Q: The target is an ABM domain-containing protein from Ewingella americana: MEVRVVATVVAKPEFVKEVTDAMHQLIEHSRQELGCLQYDLHQDIDHPETFIFYERWASQEALSQHNETEHLVGFARFIEKKVARLDIKRLKKIG

The starting binder is an antibody Fv: VH: QVQLVQSGAEVKKPGASVKVSCKASGYFFQLASIHWVRQAPGQGLEWMGRIFGFQGVAKYAPRLQDRVTMTRDTSTSTVYMELSSLRSEDTAVYYCASLYGPEMYWGQGTTVTVSS VL: DVVMTQSPLSLPVTLGQPASISCKSSQSVVDANGNTHLNWFQQRPGQSPRRLIYQVSKRVPGVPDRFSGSGSGTDFTLKISRVEAEDVGVYYCLQKLNGTYLFGQGTRLEIK

Where does it sit?

A: On a helical stretch of the target running from about Gln60 to Glu80, and on a strand carrying Leu86, Ile88 and Arg90. All structures and binding effects here are predictions, and none is a measurement. Numbering is sequential along each chain; binder residues are marked VH or VL, and unmarked ones are the target's.

Q: What's the likely effect of VL Lys96→Arg/Gly99→Tyr?

A: Likely a large loss in binding. In CDR-L3, VL Lys96 forms a salt bridge with Glu68, while VL Gly99 makes no lasting contact. The changed design cannot be placed reliably on the target, so contacts offer no explanation, and the start remains the baseline.

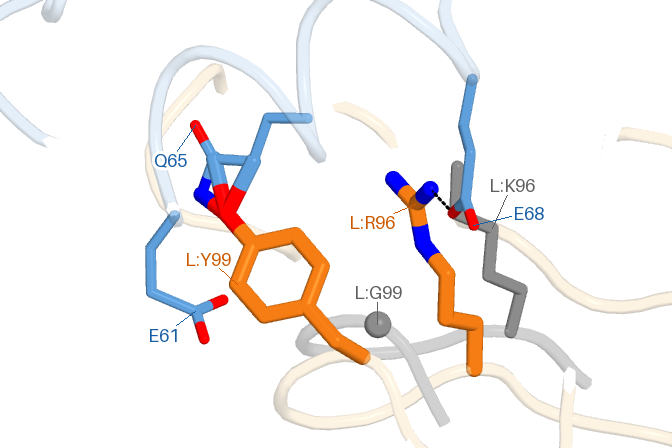
VL Lys96→Arg/Gly99→Tyr near Glu61, Gln65 and Glu68, with old side chains gray, new ones orange and target residues blue. These views use one predicted model apiece and draw its polar contacts as dashes; only those that persist from model to model count as bonds in the text.

Q: Is the interaction likely to be reinforced by VH Phe54→Tyr/Gln55→Asp?

A: Yes, likely reinforced, and this becomes the baseline. In CDR-H2, VH Tyr54 keeps the old ring's contact with Ile88 but leaves Leu63 and Asn67. VH Asp55 trades hydrogen bonds to Gln60 and Arg90 for a salt bridge with Arg90, and VH Ser33 gains a hydrogen bond to Glu68. Pairing opposite charges plausibly helps, though neither change is tested alone.

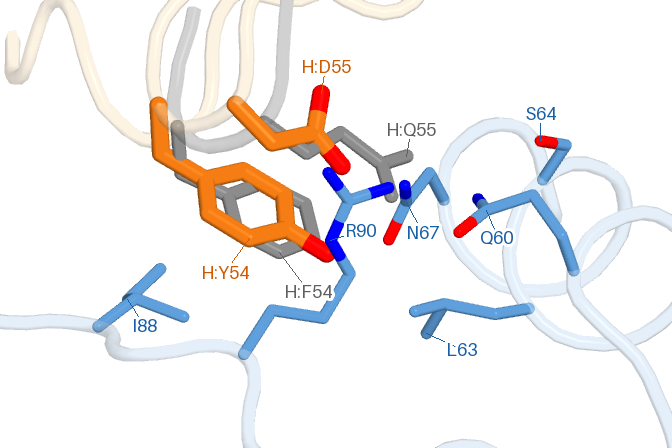
VH Phe54→Tyr/Gln55→Asp with Gln60, Asn67, Ile88 and Arg90.

Q: Is binding impaired by VH Phe28→Leu/VL His37→Asn?

A: No, it's predicted to be preserved, and the baseline stays. In CDR-H1, VH Leu28 still lies against Glu80 and Val83, swapping Leu86 for Ile79, so a smaller hydrophobic group seems adequate in this design. VL position 37, in CDR-L1, has no stable contact either way.

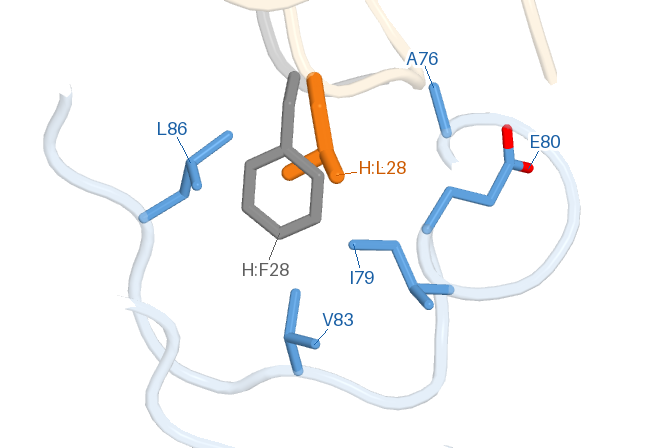
VH Phe28→Leu with Ile79, Glu80, Val83 and Leu86.

Q: What should VH Leu99→His/Tyr105→Glu do?

A: Likely no real change, so neither is kept. In CDR-H3, VH His99 retains the contact with Val73 and adds a hydrogen bond to Glu70, which also pairs with VL Arg51. Hydrogen bonds from VH Tyr105 to Arg77 and VH Ser33 to Glu68 disappear, perhaps cancelling those gains.

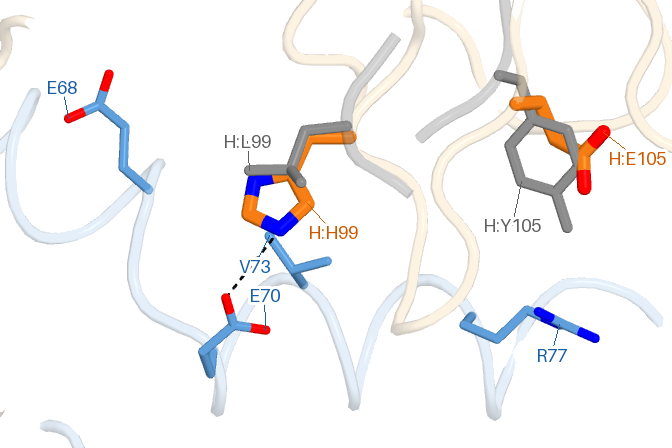
VH Leu99→His/Tyr105→Glu with Glu70, Val73 and Arg77.

Q: Is VH His35→Ile/Lys59→Arg likely to reinforce the interaction?

A: No, it's likely to be badly undermined. VH Arg59 preserves lysine's salt bridge with Glu61, but VH Ile35 gives up histidine's glancing touch on Glu68. VH Tyr100 also loses its packing against Glu80, and VL Tyr101 against Glu68, suggesting a wider disturbance of the loops.

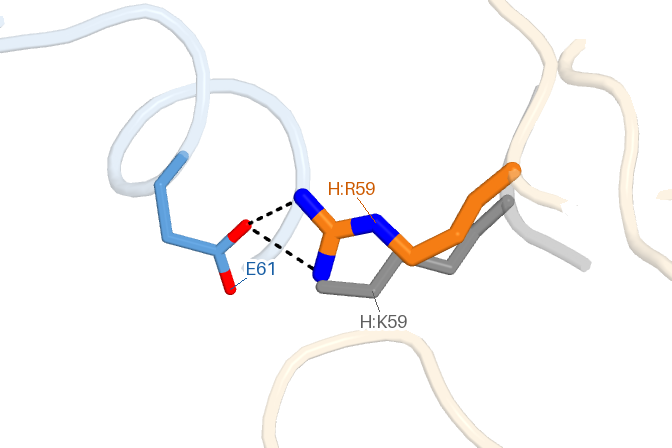
VH Lys59→Arg beside Glu61.

Q: Does VH Arg50→Glu/Phe52→Thr impair binding?

A: Yes, severely in the prediction, with no dependable bound arrangement. In the baseline, VH Arg50 forms a salt bridge with Glu68, and VH Phe52 covers Ser64, Asn67 and Glu68. Facing an acid with another acid while removing the ring could spoil both charge pairing and packing.

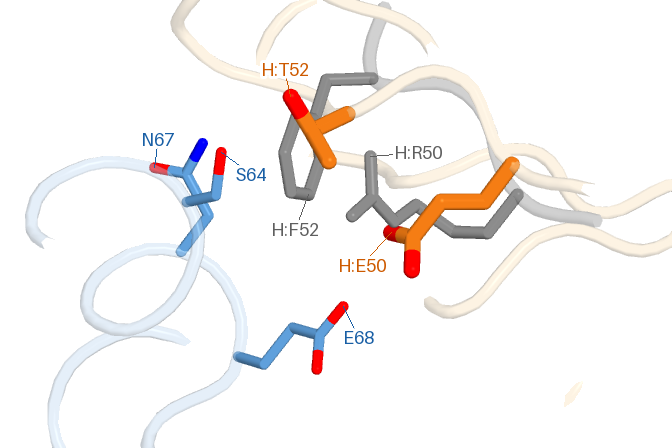
VH Arg50→Glu/Phe52→Thr with Ser64, Asn67 and Glu68.

Q: What's the likely effect of VH Leu31→Gly/VL Tyr54→Arg?

A: Likely a large loss. VH Leu31 normally nestles among Ala76, Leu86 and Ile88, and the framework's VL Tyr54 rests on Glu70. Glycine would leave that hydrophobic patch uncovered, but the design's placement is uncertain and either change could be responsible.

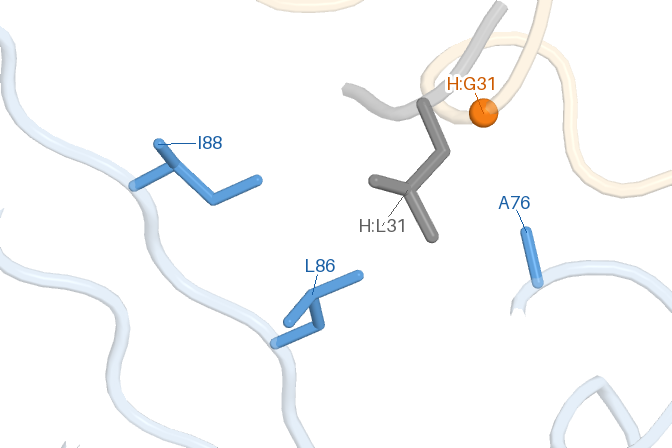
VH Leu31→Gly with Ala76, Leu86 and Ile88.

Q: Would VL Ala32→Pro/Lys96→Arg reinforce the interaction?

A: No, it's likely left as is, and the baseline stands. VL position 32 only grazes Leu34 in either form. VL Arg96 stays against Glu68, replacing the salt bridge with a hydrogen bond to its backbone. Since arginine is tolerated here, VL Gly99→Tyr looks the likelier culprit in the first design.

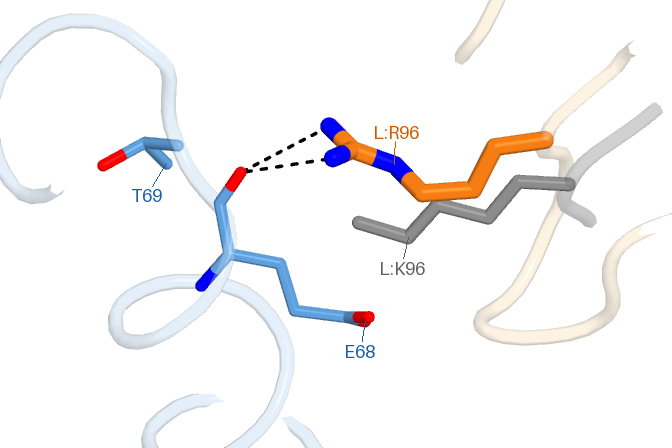
VL Lys96→Arg with Glu68 and Thr69.

Q: Is binding impaired by VH Ser33→Ile/VL Lys96→Arg?

A: Not at all; it's predicted to be enhanced, and both changes join the baseline. In CDR-H1, VH Ile33 packs against Glu68 where serine made a hydrogen bond, and VL Arg96 again reaches that residue's backbone. A snugger enclosure of Glu68 may outweigh the contacts lost between VH Leu31 and Ile88 and between VH Tyr105 and Arg77.

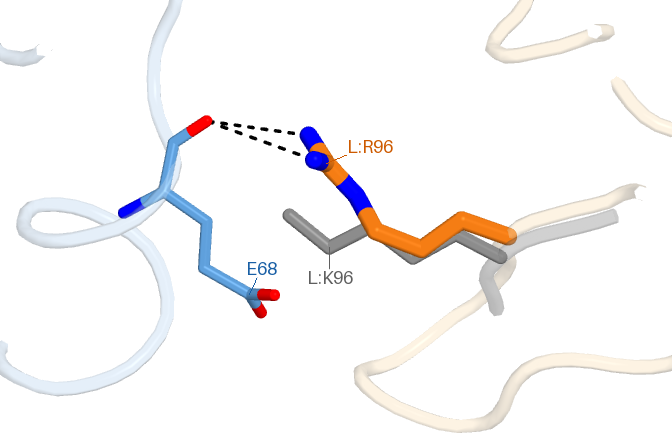
VL Lys96→Arg beside Glu68.

Q: What's expected from VH Ile33→Phe/Phe52→Asp?

A: Likely a large loss, with no trustworthy placement. Both original side chains lean on Glu68. A ring at VH position 33 may crowd the site, while VH Asp52 would strip away packing surface and bring a repelling charge.

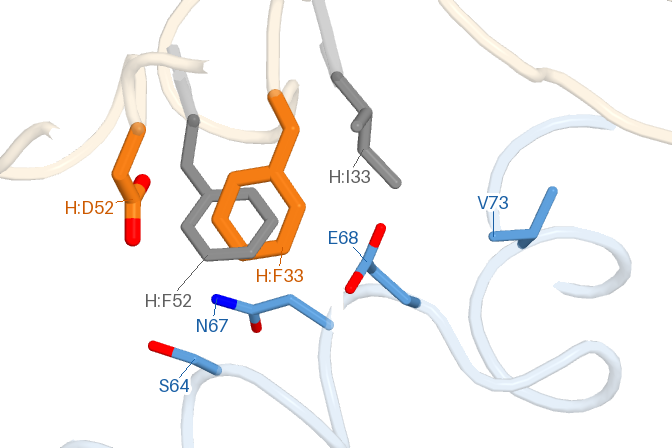
VH Ile33→Phe/Phe52→Asp overlaid on the earlier design's pose, with Ser64, Asn67, Glu68 and Val73.

Q: Is the interaction likely to be reinforced by VH Pro102→Tyr/VL Lys58→Tyr?

A: No, likely much weakened. VH Pro102 skims Arg77 and VL Lys58, in CDR-L2, forms a salt bridge with Glu70; neither tyrosine holds a contact. Losing the charge pair may matter, as may losing proline's restraint on CDR-H3.

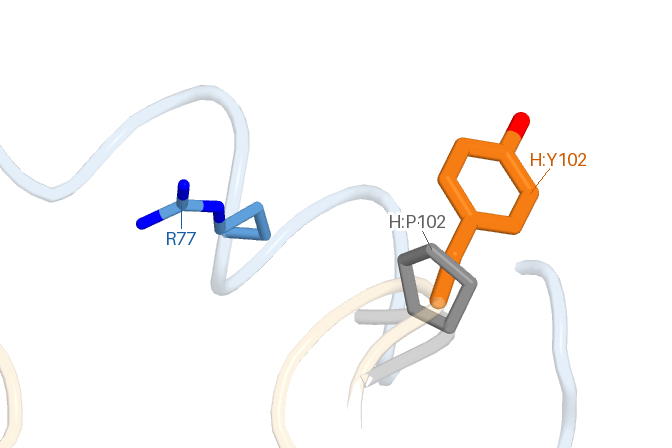
VH Pro102→Tyr beside Arg77.

Q: Does binding suffer with VH Ile33→Tyr/Phe52→His?

A: Yes, it's predicted to suffer greatly. VH Tyr33 adds a hydrogen bond to the Ser64 backbone and VH His52 one to Asn67, but histidine lacks phenylalanine's packing against Ser64 and Glu68. VH Leu99 also leaves Val73. Extra hydrogen bonds apparently cannot make up for the altered fit.

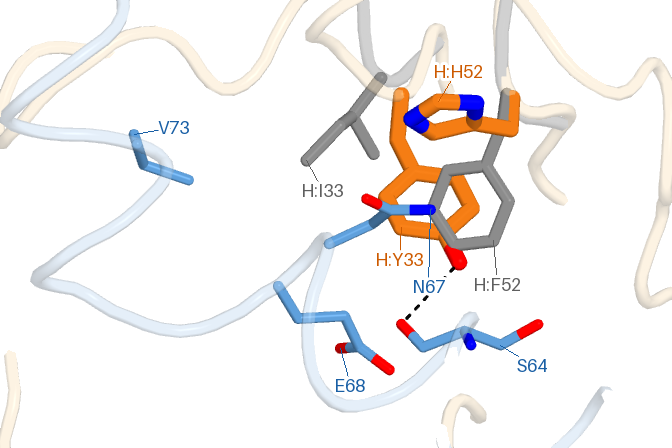
VH Ile33→Tyr/Phe52→His with Ser64, Asn67 and Glu68.

Q: What's the likely effect of VH Tyr54→Asn/VL His37→Asn?

A: Likely a gain in binding, and both are carried forward. VH Asn54 merely brushes Ile88, where tyrosine packed, and VL position 37 still has no lasting contact. VH Gln30 loses its hydrogen bond to the Ile88 backbone. These contacts don't explain the gain.

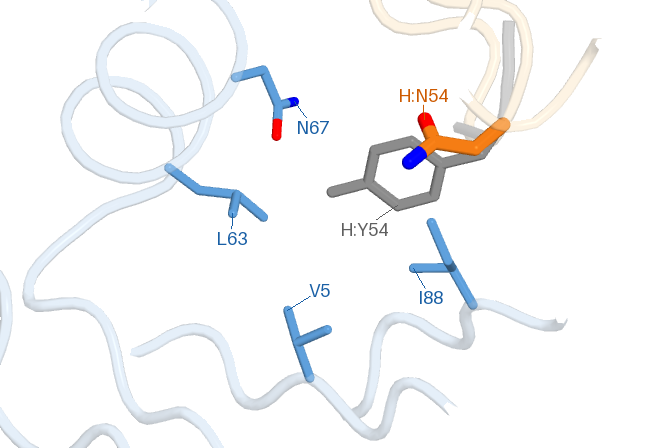
VH Tyr54→Asn with Leu63, Asn67 and Ile88.

Q: Would VH Phe52→Val/VL Ala32→Pro strengthen the interaction?

A: No, it's likely to be sharply undermined. VH Val52 hardly reaches Asn67, whereas the ring spanned Ser64 to Glu68, and the salt bridge from VL Lys58 to Glu70 goes too. VL Pro32 still grazes Leu34 and was tolerated earlier, so suspicion falls on the missing ring.

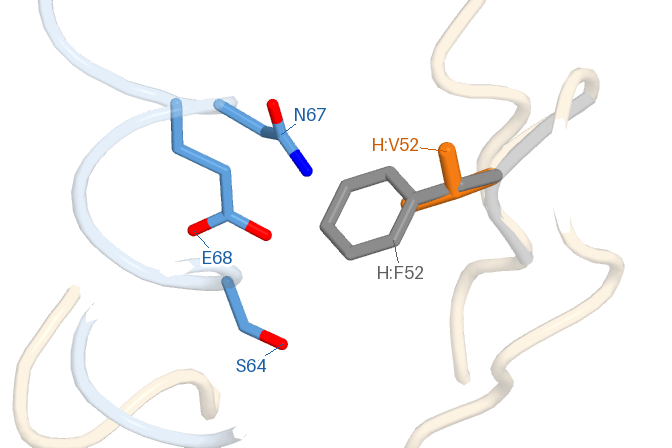
VH Phe52→Val with Ser64, Asn67 and Glu68.

Q: Is binding impaired by VH Leu31→Ser/Phe52→Arg?

A: Yes, heavily in the prediction, and no convincing complex emerges. VH Leu31 lies on Ala76 and Leu86, and VH Phe52 on the helix around Asn67. Polar replacements probably fit these packing sites poorly, though their effects can't be separated.

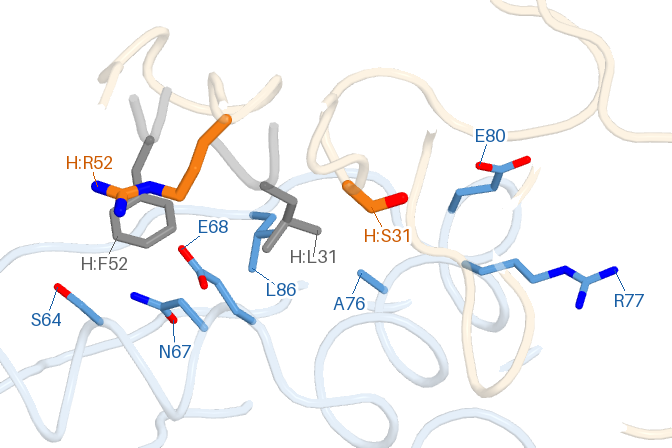
VH Leu31→Ser/Phe52→Arg with Asn67, Glu68, Ala76 and Leu86.

Q: What should VH Phe28→Leu/Phe52→Val do?

A: Likely cause a large loss, again without a reliable placement. The changes remove one ring from Glu80, Val83 and Leu86, and another from Ser64, Asn67 and Glu68. VH Leu28 was tolerated before, which points once more to VH position 52.

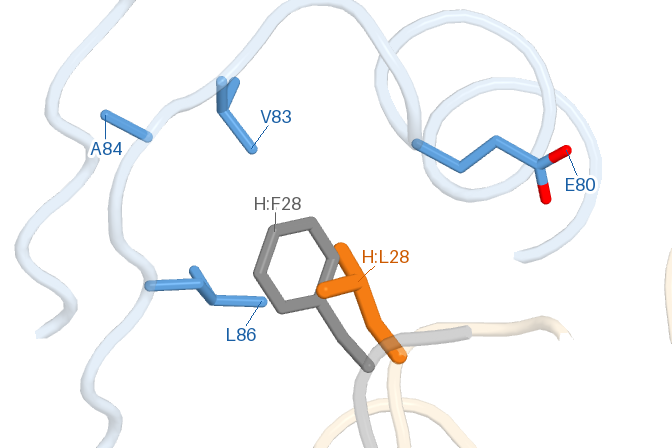
VH Phe28→Leu with Glu80, Val83 and Leu86.

Q: Is the interaction likely to be reinforced by VH Asn54→Phe/VL Asn33→Met?

A: No, likely left as is, so neither is kept. Where asparagine just brushed Ile88, VH Phe54 spreads over Val5, Ile88, Lys89 and Arg90. In CDR-L1, VL Met33 rests on Glu33 and Leu34 but forfeits a hydrogen bond to the Leu34 backbone. The effects may offset each other, or both may be small.

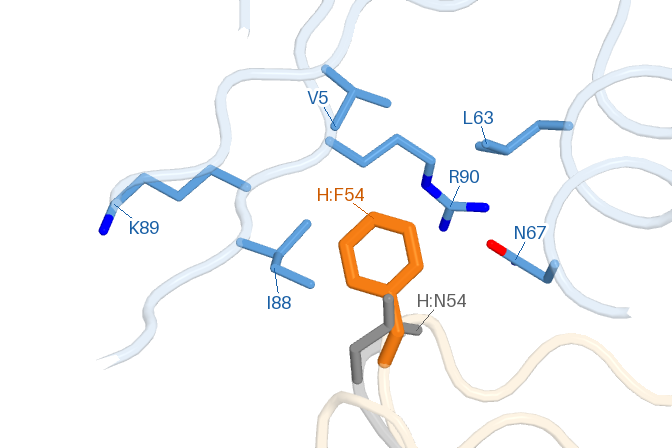
VH Asn54→Phe with Val5, Ile88, Lys89 and Arg90.

Q: Which design comes out best overall?

A: The one carrying VH Ser33→Ile/Phe54→Asn/Gln55→Asp and VL His37→Asn/Lys96→Arg. Its interface is modelled with confidence, and it is predicted to bind far better than the start: VH: QVQLVQSGAEVKKPGASVKVSCKASGYFFQLAIIHWVRQAPGQGLEWMGRIFGNDGVAKYAPRLQDRVTMTRDTSTSTVYMELSSLRSEDTAVYYCASLYGPEMYWGQGTTVTVSS VL: DVVMTQSPLSLPVTLGQPASISCKSSQSVVDANGNTNLNWFQQRPGQSPRRLIYQVSKRVPGVPDRFSGSGSGTDFTLKISRVEAEDVGVYYCLQRLNGTYLFGQGTRLEIK

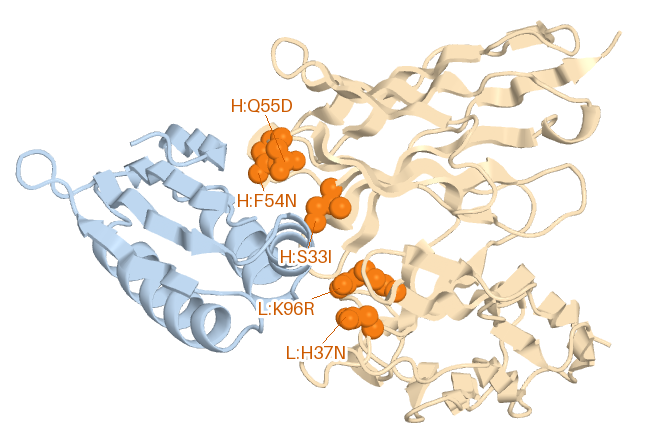
The final complex, with the target pale blue, the binder pale orange and side chains that differ from the start as orange spheres.

Q: What does this target want from a binder?

A: The predictions favor enclosing Glu68, with phenylalanine at VH 52 and isoleucine at VH 33 for packing, VH Arg50 for charge, and VL Arg96 and VL Tyr101 for hydrogen bonds. They also favor hydrophobic side chains at VH 28 and 31 near Leu86, and complementary charges nearby: VH Asp55 by Arg90, VH Glu103 by Arg77 and VL Lys58 by Glu70. VH 54 accepts either asparagine or an aromatic ring.

Above all, they argue against replacing VH Phe52: every design that does so fares far worse, although each carries a second change. With less certainty, they discourage small or polar residues at VH 31, rings at VH 33, isoleucine at VH 35, and tyrosine at VH 102, VL 58 or VL 99.